Q: What is the target, and where is the site?

A: It is a DUF3617 family protein from Caulobacteraceae, possibly a single domain. The site spans several strands and the loop that follows them.

Q: The target sequence is MRAAVLLLPLLLLAACDGKASAAKFRARQAAIDPPHLWSVEIVPAVAGVKPVTVCADSRIAKGLARPAVTAGDAFCRPMGKEVVSGGTRIQRCDLNGETWVTTAAVTGDLTRDFTAVQSATPVSGAQGYRQARRYQRLGDCPEGWNVGDSTDQQGRKVKGQSGLLAMIAG

The starting binder, a nanobody, is QVQLQESGGGLVQPGGSLRLSCAASGSVSSIDVWGWYRQAPGKQREPVAISLSPASTDYAEPVKGRFTISRDNAQNKVYLQMNSLKPEDTAVYYCWLFVAFSTTLSWGQGTQVTVSS

In silico complex, binder last:
């Protein structure tokens, strides 16, 4: 009785994908939202810092246009509504109990080749930062890659863990 | 390297009003962020008001309903209208400016506001 009730939502989801293998499920997801390999690079170029790549579906690619403001493991939490003016996004956020002001903009083609620029400064007047990253769609993801997989600075494959998104976000 | 200069401070009786002005040395746009701090003797500097855009403002609790921040983009100025002033409002008032996509704030030199009988 209890197991049947707890399994009803899972059974409905499983009924949609019923007896499909993991490979068939991944093929179906790729047909709905085809992932692409994206190059990510810091602009202007920094000596010794190479572009990295990420296998991104449309959701991840859109998320790259809005990088998070971070300090170590902490994320800046939005305070109030974001203001949008002329394509620039202006936000106030709380990072470790301190108010920061941010501006962000995206230029280019969000589907193929775009640059995201972000600047963030604590209201205290301590030093903030500015960063620009260019994203270029290279083609299909390599065979055997899943959505979220990436390369490190040495070109080695890294599984789609949150660390890459934090590095891309800043 | 925008430079800021406050003006309009002075001595006023409790319940009175003052209007502070802050002029920027260069062009300021609608995507830049303005604010006001104050620092009373022996206290840490505290936020007073912020303008994220001409239509998006916020205030510290002690001044809500009494103070209004506004901009004049044509003159590259921000204002602080201070009404119903109290002795607790006595401080040096500083404007600040965050130029969009910069890495530091610009500060003014400060203007003294004294509220006493």
């Amino acid at each position: 009785m209890r197991a049947a009730v707890l399994l009803l939502p899972l059974l409905l989801l499983a009924a949609c994908d019923g007896k499909a293998s993991a490979a068939k499920f991944r093929a179906r997801q790729a047909a709905i939202d085809p992932p692409h390999l994206w190059s990510v690079e810091i602009v202007p170029a920094v000596a010794g810092v190479k572009p990295v790549t990420v296998c991104a579906d449309s959701r991840i690619a859109k998320g790259l246009a809005r990088p998070a403001v971070t300090a170590g493991d902490a994320f800046c939490r939005p305070m109030g509504k974001e203001v949008v003016s002329g394509g620039t996004r202006i936000q106030r956020c709380d990072l470790n109990g301190e108010t920061w002001v941010t501006t962000a903009a995206v230029t280019g083609d969000l589907t193929r080749d775009f640059t995201a620029v972000q600047s963030a400064t604590p209201v205290s007047g301590a030093q903030g930062y500015r960063q620009a990253r260019r994203y270029q769609r290279l083609g299909d993801c390599p065979e055997g890659w899943n959505v979220g997989d990436s390369t490190d600075q040495q070109g080695r494959k890294v599984k789609g863990q949150s660390g890459l998104l934090a590095m891309i976000a800043g | 390297q925008v430079q800021l200069q406050e003006s309009g401070g002075g001595l006023v009786q409790p319940g009175g009003s003052l209007r502070l002005s802050c002029a920027a040395s260069g062009s300021v746009s609608s995507i830049d962020v303005w604010g006001w701090y104050r620092q009373a003797p022996g206290k840490q500097r505290e936020p007073v008001a912020i303008s994220l855009s001409p239509a998006s403002t916020d205030y510290a609790e002690p001044v809500k309903g009494r103070f209004t921040i506004s901009r004049d983009n044509a003159q590259n100025k921000v204002y602080l209208q201070m009404n119903s002033l109290k002795p607790e409002d006595t401080a040096v008032y500083y404007c600040w400016l965050f130029v969009a996509f910069s890495t530091t704030l610009s500060w003014g030199q400060g203007t003294q506001v004294t509220v006493s009988s």

What kind of evidence is there?

A: Every structure and effect here is a computed prediction, with no binding measured. Numbering runs sequentially along each chain, not by an antibody scheme. Substitutions are always in the binder, and each design is compared with its parent, the best so far.

Q: Does Ile31Tyr with Ala100Thr qualify as an improvement?

A: It doesn't; predicted binding falls sharply. In the parent, CDR1's Ile31 rests on target Thr88 and Ile90, and CDR3's Ala100 on target Thr103. The variant has no reliable pose. Either larger side chain might crowd the interface.

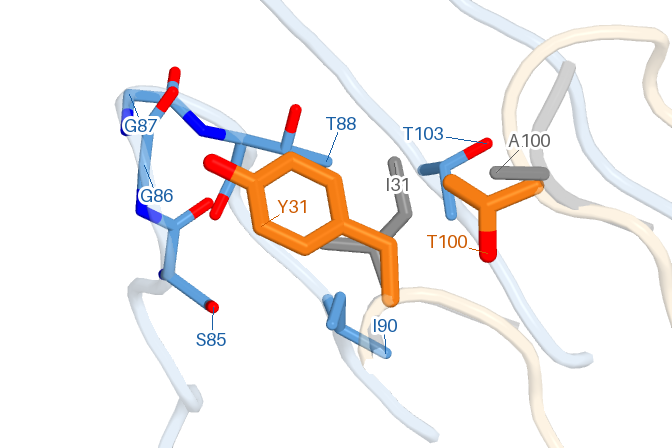
Ile31Tyr and Ala100Thr overlaid on the parent's pose near target Thr88, Ile90 and Thr103, with old side chains gray, new ones orange and target residues blue. These views use one predicted model apiece and draw its polar contacts as dashes; only those that persist from model to model count as bonds in the text.

Q: What is the consequence of Ser102Val?

A: Decline, predicted to be steep. Ser102 in CDR3 makes a backbone hydrogen bond to target Ser119, and with valine no convincing complex forms. Branching may disfavour the loop shape behind that bond.

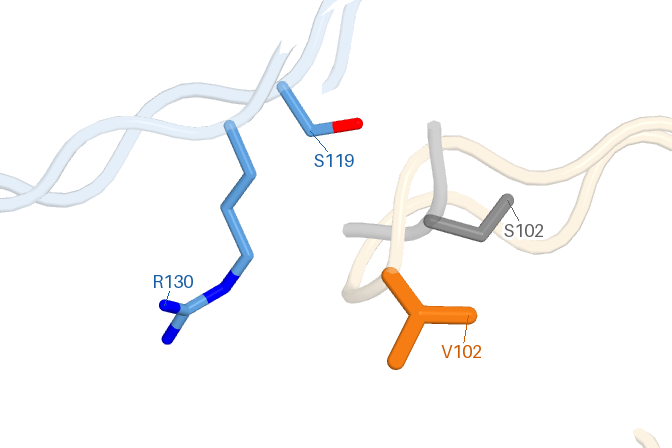
Ser102Val overlaid on the parent's pose, beside target Ser119 and Arg130.

Q: Will the target be bound less tightly after Phe98Ile?

A: No, more tightly, by prediction. This CDR3 residue keeps target Val101 and Thr121 but releases target Thr102 and Thr103. Binder Arg45 gains a hydrogen bond to the backbone of target Ser124, while binder residues 100 to 102 lose some contacts. A compact hydrophobic group may seat better than the ring. This becomes the parent.

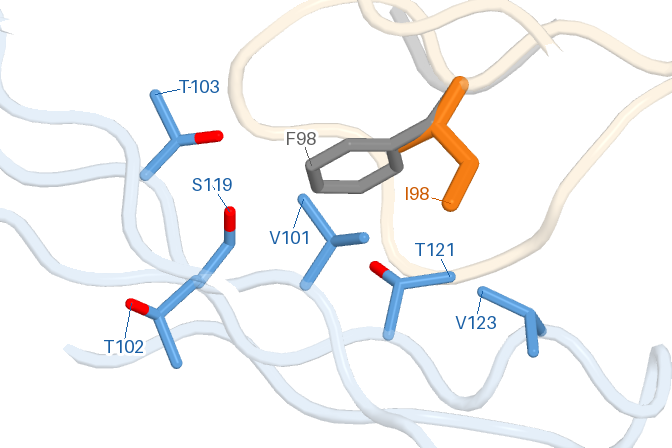
Phe98Ile among target Val101, Thr103, Thr121 and Val123.

Q: Does Leu52Val make a better or a worse binder?

A: A much worse one, the prediction says. Leu52 in CDR2 lies against target Val83, Ile90 and Gln91. Valine, which yields no dependable pose, may be too short to cover that largely nonpolar patch.

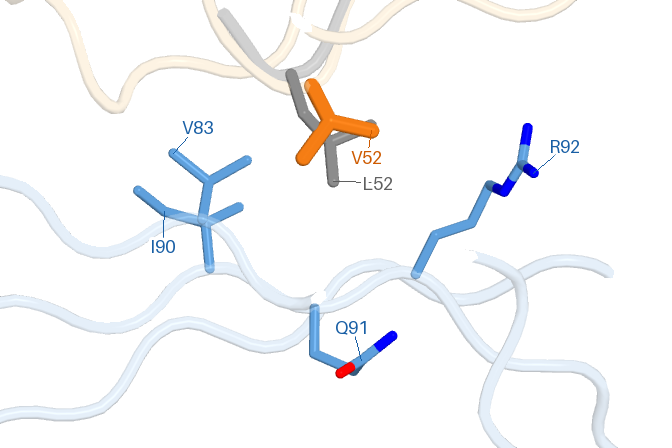
Leu52Val overlaid on the parent's pose, near target Val83, Ile90 and Gln91.

Q: Characterise the effect of Asp32Ser.

A: Favourable: modelled binding improves, and the substitution is kept. Neither residue at this CDR1 position touches the target consistently, and binder Thr104 loses target Gln127, so the contacts don't explain the gain.

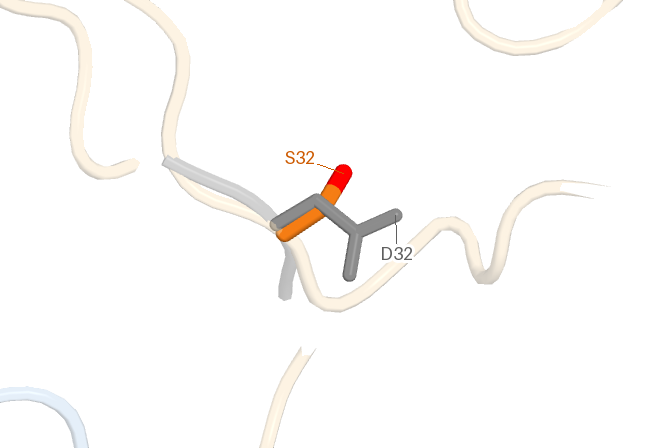
Asp32Ser, with no target residue close enough to draw.

Q: What does Ile31Glu do to affinity?

A: It lowers predicted affinity greatly. Glutamate still meets target Ser85 and Thr88 but loses target Ile90. Binder Leu52 also loses that isoleucine, binder Asp58 stops packing against target Arg92, and binder Tyr37 loses its hydrogen bond to target Val123. A charge is probably costly beside this hydrophobic patch.

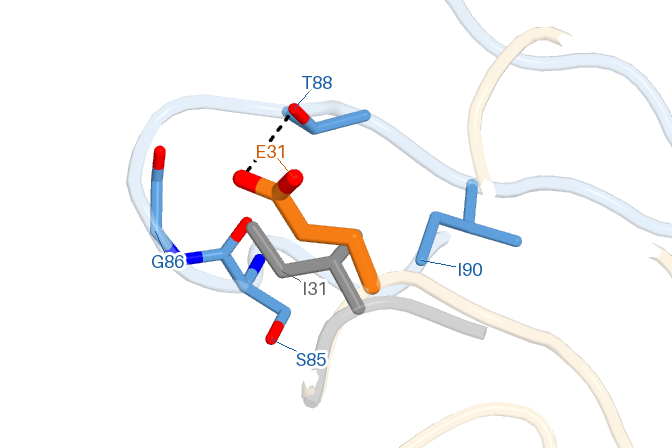
Ile31Glu near target Ser85, Thr88 and Ile90.

Q: Does Val33Asn with Thr103Ser count as an improvement?

A: No; computed binding drops heavily, and the pose becomes uncertain. In the parent, CDR1's Val33 touches target Val101, while CDR3's Thr103 lies along target Gln127 to Arg130. A polar amide may suit the target's valine poorly, but the two effects cannot be separated.

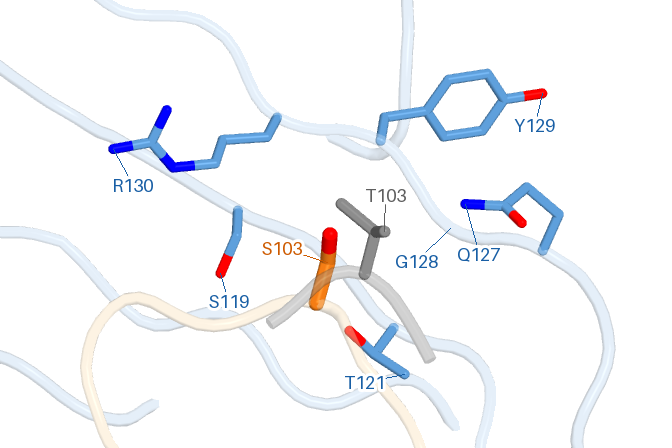
Thr103Ser overlaid on the parent's pose, beside target Gln127 to Arg130.

Q: Give me a verdict on Ala55Val.

A: Decline, and a large one in the model. Ala55 in CDR2 has no lasting target contact, yet valine leaves no trustworthy pose. The contacts offer no explanation.

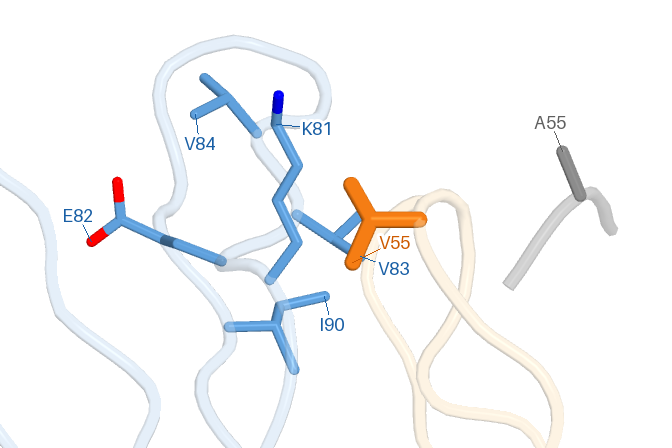
Ala55Val overlaid on the parent's pose, near target Glu82, Val83 and Val84.

Q: Is the target held less tightly after Thr103Leu with Leu105Ala?

A: No, it is predicted to be held more tightly, and both CDR3 substitutions carry forward. Leu103 gives up threonine's hydrogen bond to target Gln127 but retains the backbone pairing with target Gly128 and packing against target Tyr129 and Arg130. Leu105 only grazes the target, whereas alanine settles against target Val123.

Binder Ile98 also gains that valine, and binder Trp107 replaces Tyr37 in bonding to its backbone, though binder Ile31 loses target Ile90. The fit around the valine may be closer, but neither substitution can take sole credit.

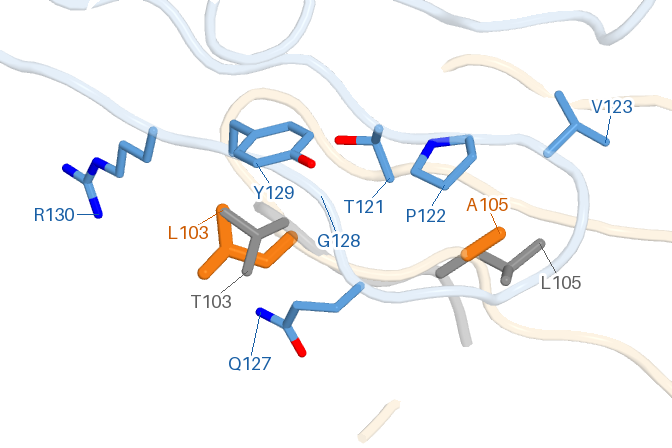
Thr103Leu and Leu105Ala with target Val123, Gly128, Tyr129 and Arg130.

Q: Is the binder better or worse with Phe101Ile?

A: Far worse, by prediction. The ring of CDR3's Phe101 spreads over target Thr88, Thr103, Ala104, Ala105 and Val117, and its backbone bonds to target Thr103 and Ser119. Isoleucine loses all this, making only a backbone hydrogen bond to target Arg130. The surface seems to need a broad, flat group.

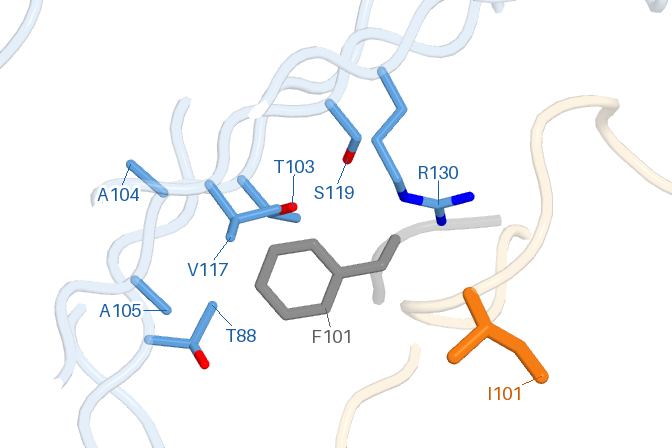
Phe101Ile near target Thr88, Thr103, Val117 and Arg130.

Q: How would you characterise Ala105Tyr?

A: Strongly unfavourable: modelled binding suffers. Alanine sits against target Val123, while tyrosine gives no credible pose. There is probably too little room for a ring.

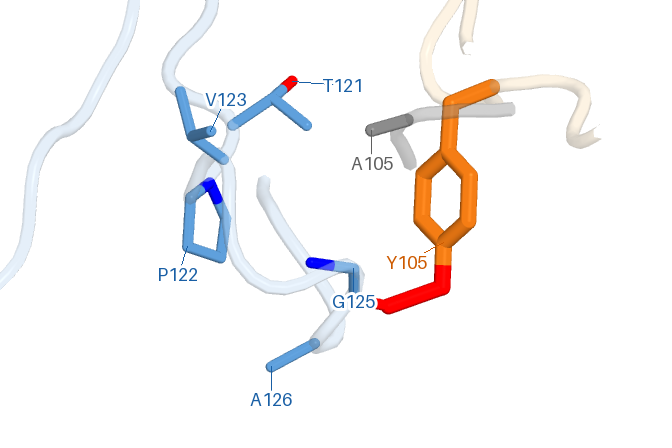
Ala105Tyr beside target Thr121, Pro122 and Val123.

Q: Tell me what Ser56Thr does to affinity.

A: It leaves predicted affinity about unchanged, so the parent stays. In CDR2, threonine turns a glancing touch on target Val83 into packing, but binder Leu52 loses target Ile90, perhaps cancelling the benefit.

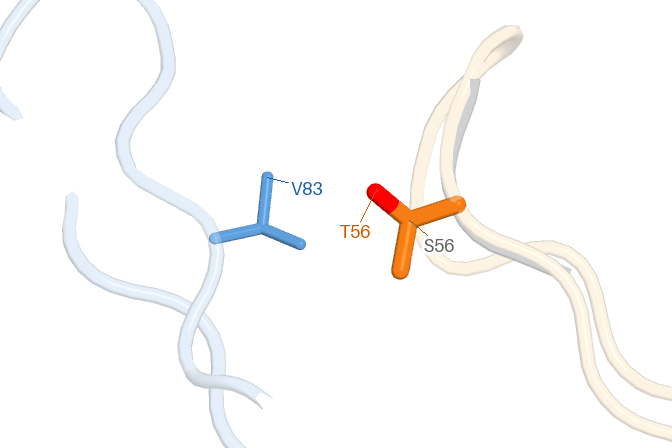
Ser56Thr beside target Val83.

Q: Does Ile31Ser qualify as a gain?

A: It doesn't; predicted binding is flat, and isoleucine stays. Both residues touch target Thr88. Binder Ser30 adds a backbone hydrogen bond to target Ser85, while binder Ala100 and Thr104 lose their packing. Glutamate's trouble may thus be its charge or length more than the missing isoleucine.

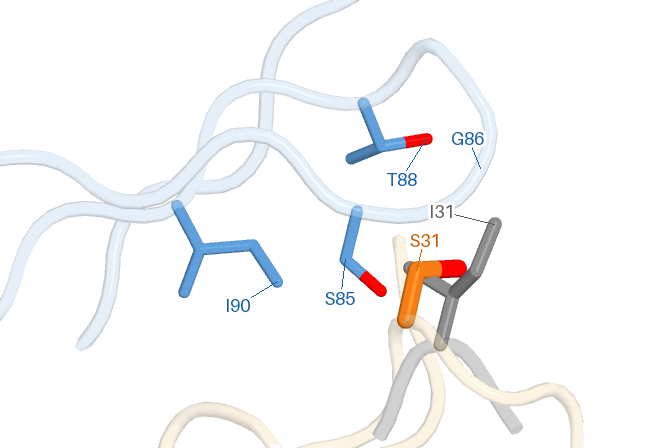
Ile31Ser near target Ser85, Thr88 and Ile90.

Q: What change does Val33Ala bring?

A: None to speak of in the prediction, so valine remains. Alanine still reaches target Val101. Binder Ser32 picks up target Ile90 and Thr103, while binder Ile31, Ile98 and Ala100 shed contacts. A small nonpolar group appears sufficient.

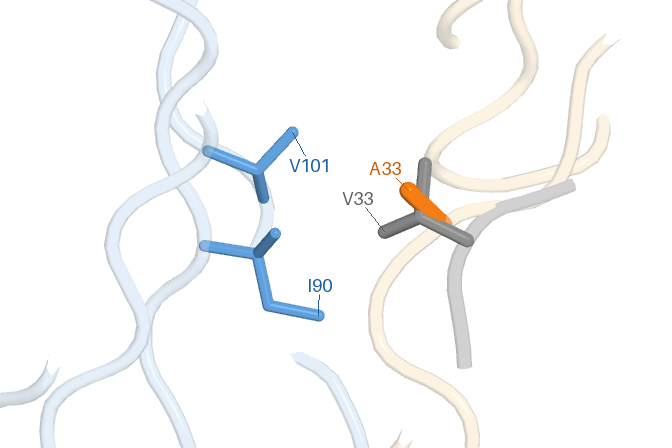
Val33Ala near target Ile90 and Val101.

Q: Will Leu52Pro loosen the hold on the target?

A: Yes, greatly, in the model. Leucine's contacts with target Val83 and Ile90 give way to an unresolved pose. Proline lacks leucine's reach, as valine does, and may also distort CDR2.

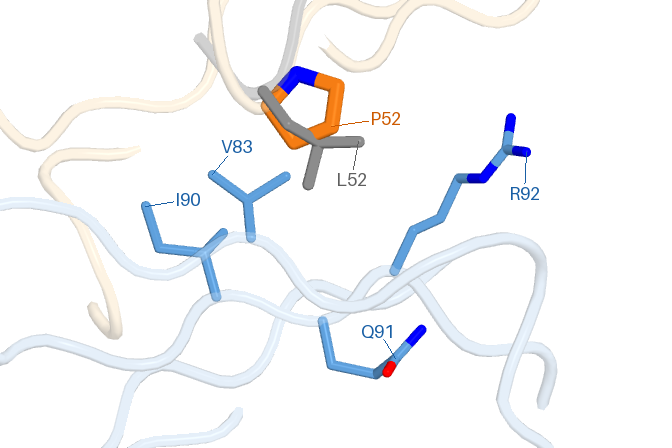
Leu52Pro overlaid on the parent's pose, near target Val83 and Ile90.

Q: Does Ile98Gln give a better or a worse binder?

A: A far worse one is predicted, with no reliable pose. Isoleucine nestles among target Val101, Thr121 and Val123, where a polar amide would probably be buried without enough hydrogen-bond partners.

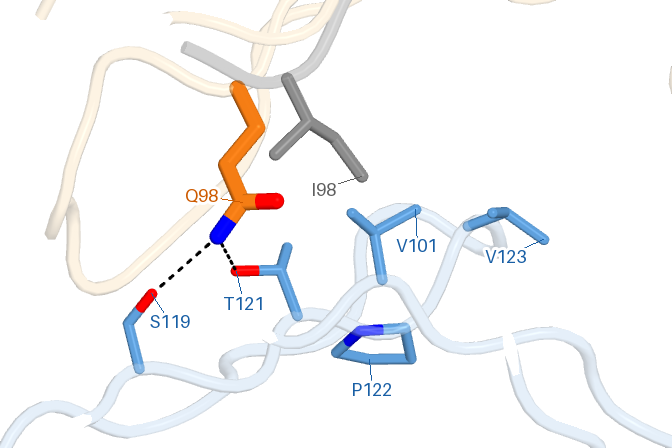
Ile98Gln among target Val101, Thr121 and Val123.

Q: Characterise the effect of Leu103Gln.

A: Neutral: computed binding is essentially unaltered, and leucine is retained. Glutamine loses target Tyr129 but keeps target Arg130 and the backbone pairing with target Gly128, which may matter more than the side chain.

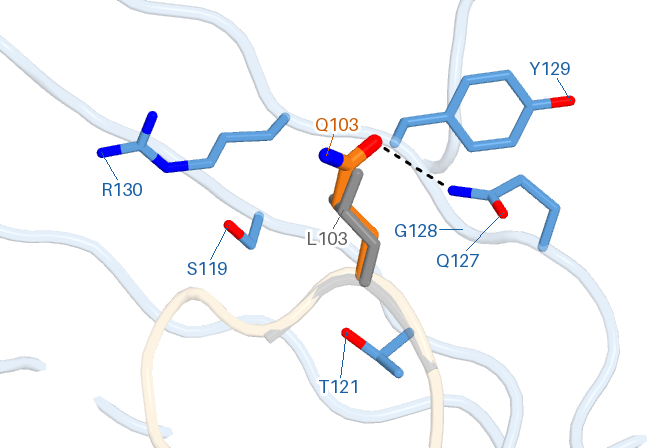
Leu103Gln beside target Gly128, Tyr129 and Arg130.

Q: What does Leu52Thr with Thr104Gln do to affinity?

A: It lowers predicted affinity severely, leaving no convincing pose. In the parent, Leu52 covers target Val83 and Ile90, and CDR3's Thr104 touches target Gln127. Another short residue at 52 fits the earlier losses, though the glutamine may contribute.

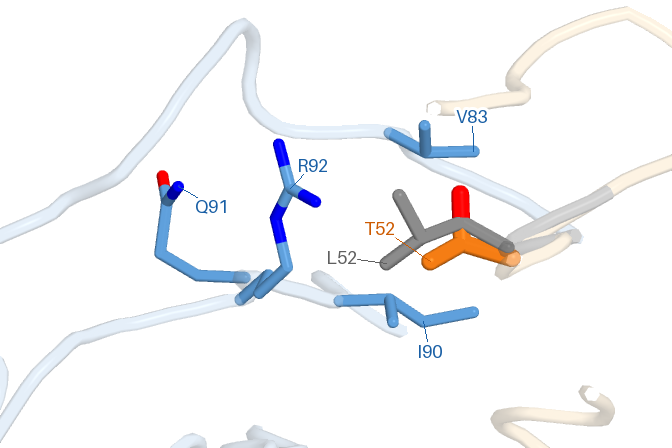
Leu52Thr overlaid on the parent's pose, near target Val83 and Ile90.

Q: Which design is best overall?

A: The one carrying Asp32Ser, Phe98Ile, Thr103Leu and Leu105Ala. It is predicted to bind far better than the start, with a confidently modelled interface.

Its sequence is QVQLQESGGGLVQPGGSLRLSCAASGSVSSISVWGWYRQAPGKQREPVAISLSPASTDYAEPVKGRFTISRDNAQNKVYLQMNSLKPEDTAVYYCWLIVAFSLTASWGQGTQVTVSS

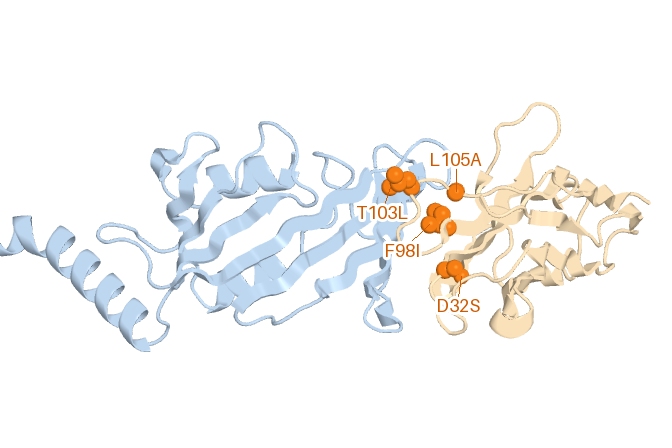
The final complex, with the target pale blue, the binder pale orange and side chains that differ from the start as orange spheres.

Q: What does this target want from a binder?

A: The predictions favour hydrophobic side chains of well-matched size: binder Phe101 across the strands around target Thr103, binder Leu52 over target Val83 and Ile90, and binder Ile98 between target Val101 and Val123, with a small Ala105 alongside. Backbone hydrogen bonds from binder residues 101 to 103 secure CDR3, and binder Asp58 forms a salt bridge with target Arg92, although it is never varied.

On the binder, they prefer serine to aspartate at 32 and tolerate serine at 31, alanine at 33, threonine at 56 and glutamine at 103. They disfavour shortening Leu52, replacing the ring at 101 with isoleucine, glutamate at 31, glutamine at 98, valine at 55 or 102, and a bulky ring at 105.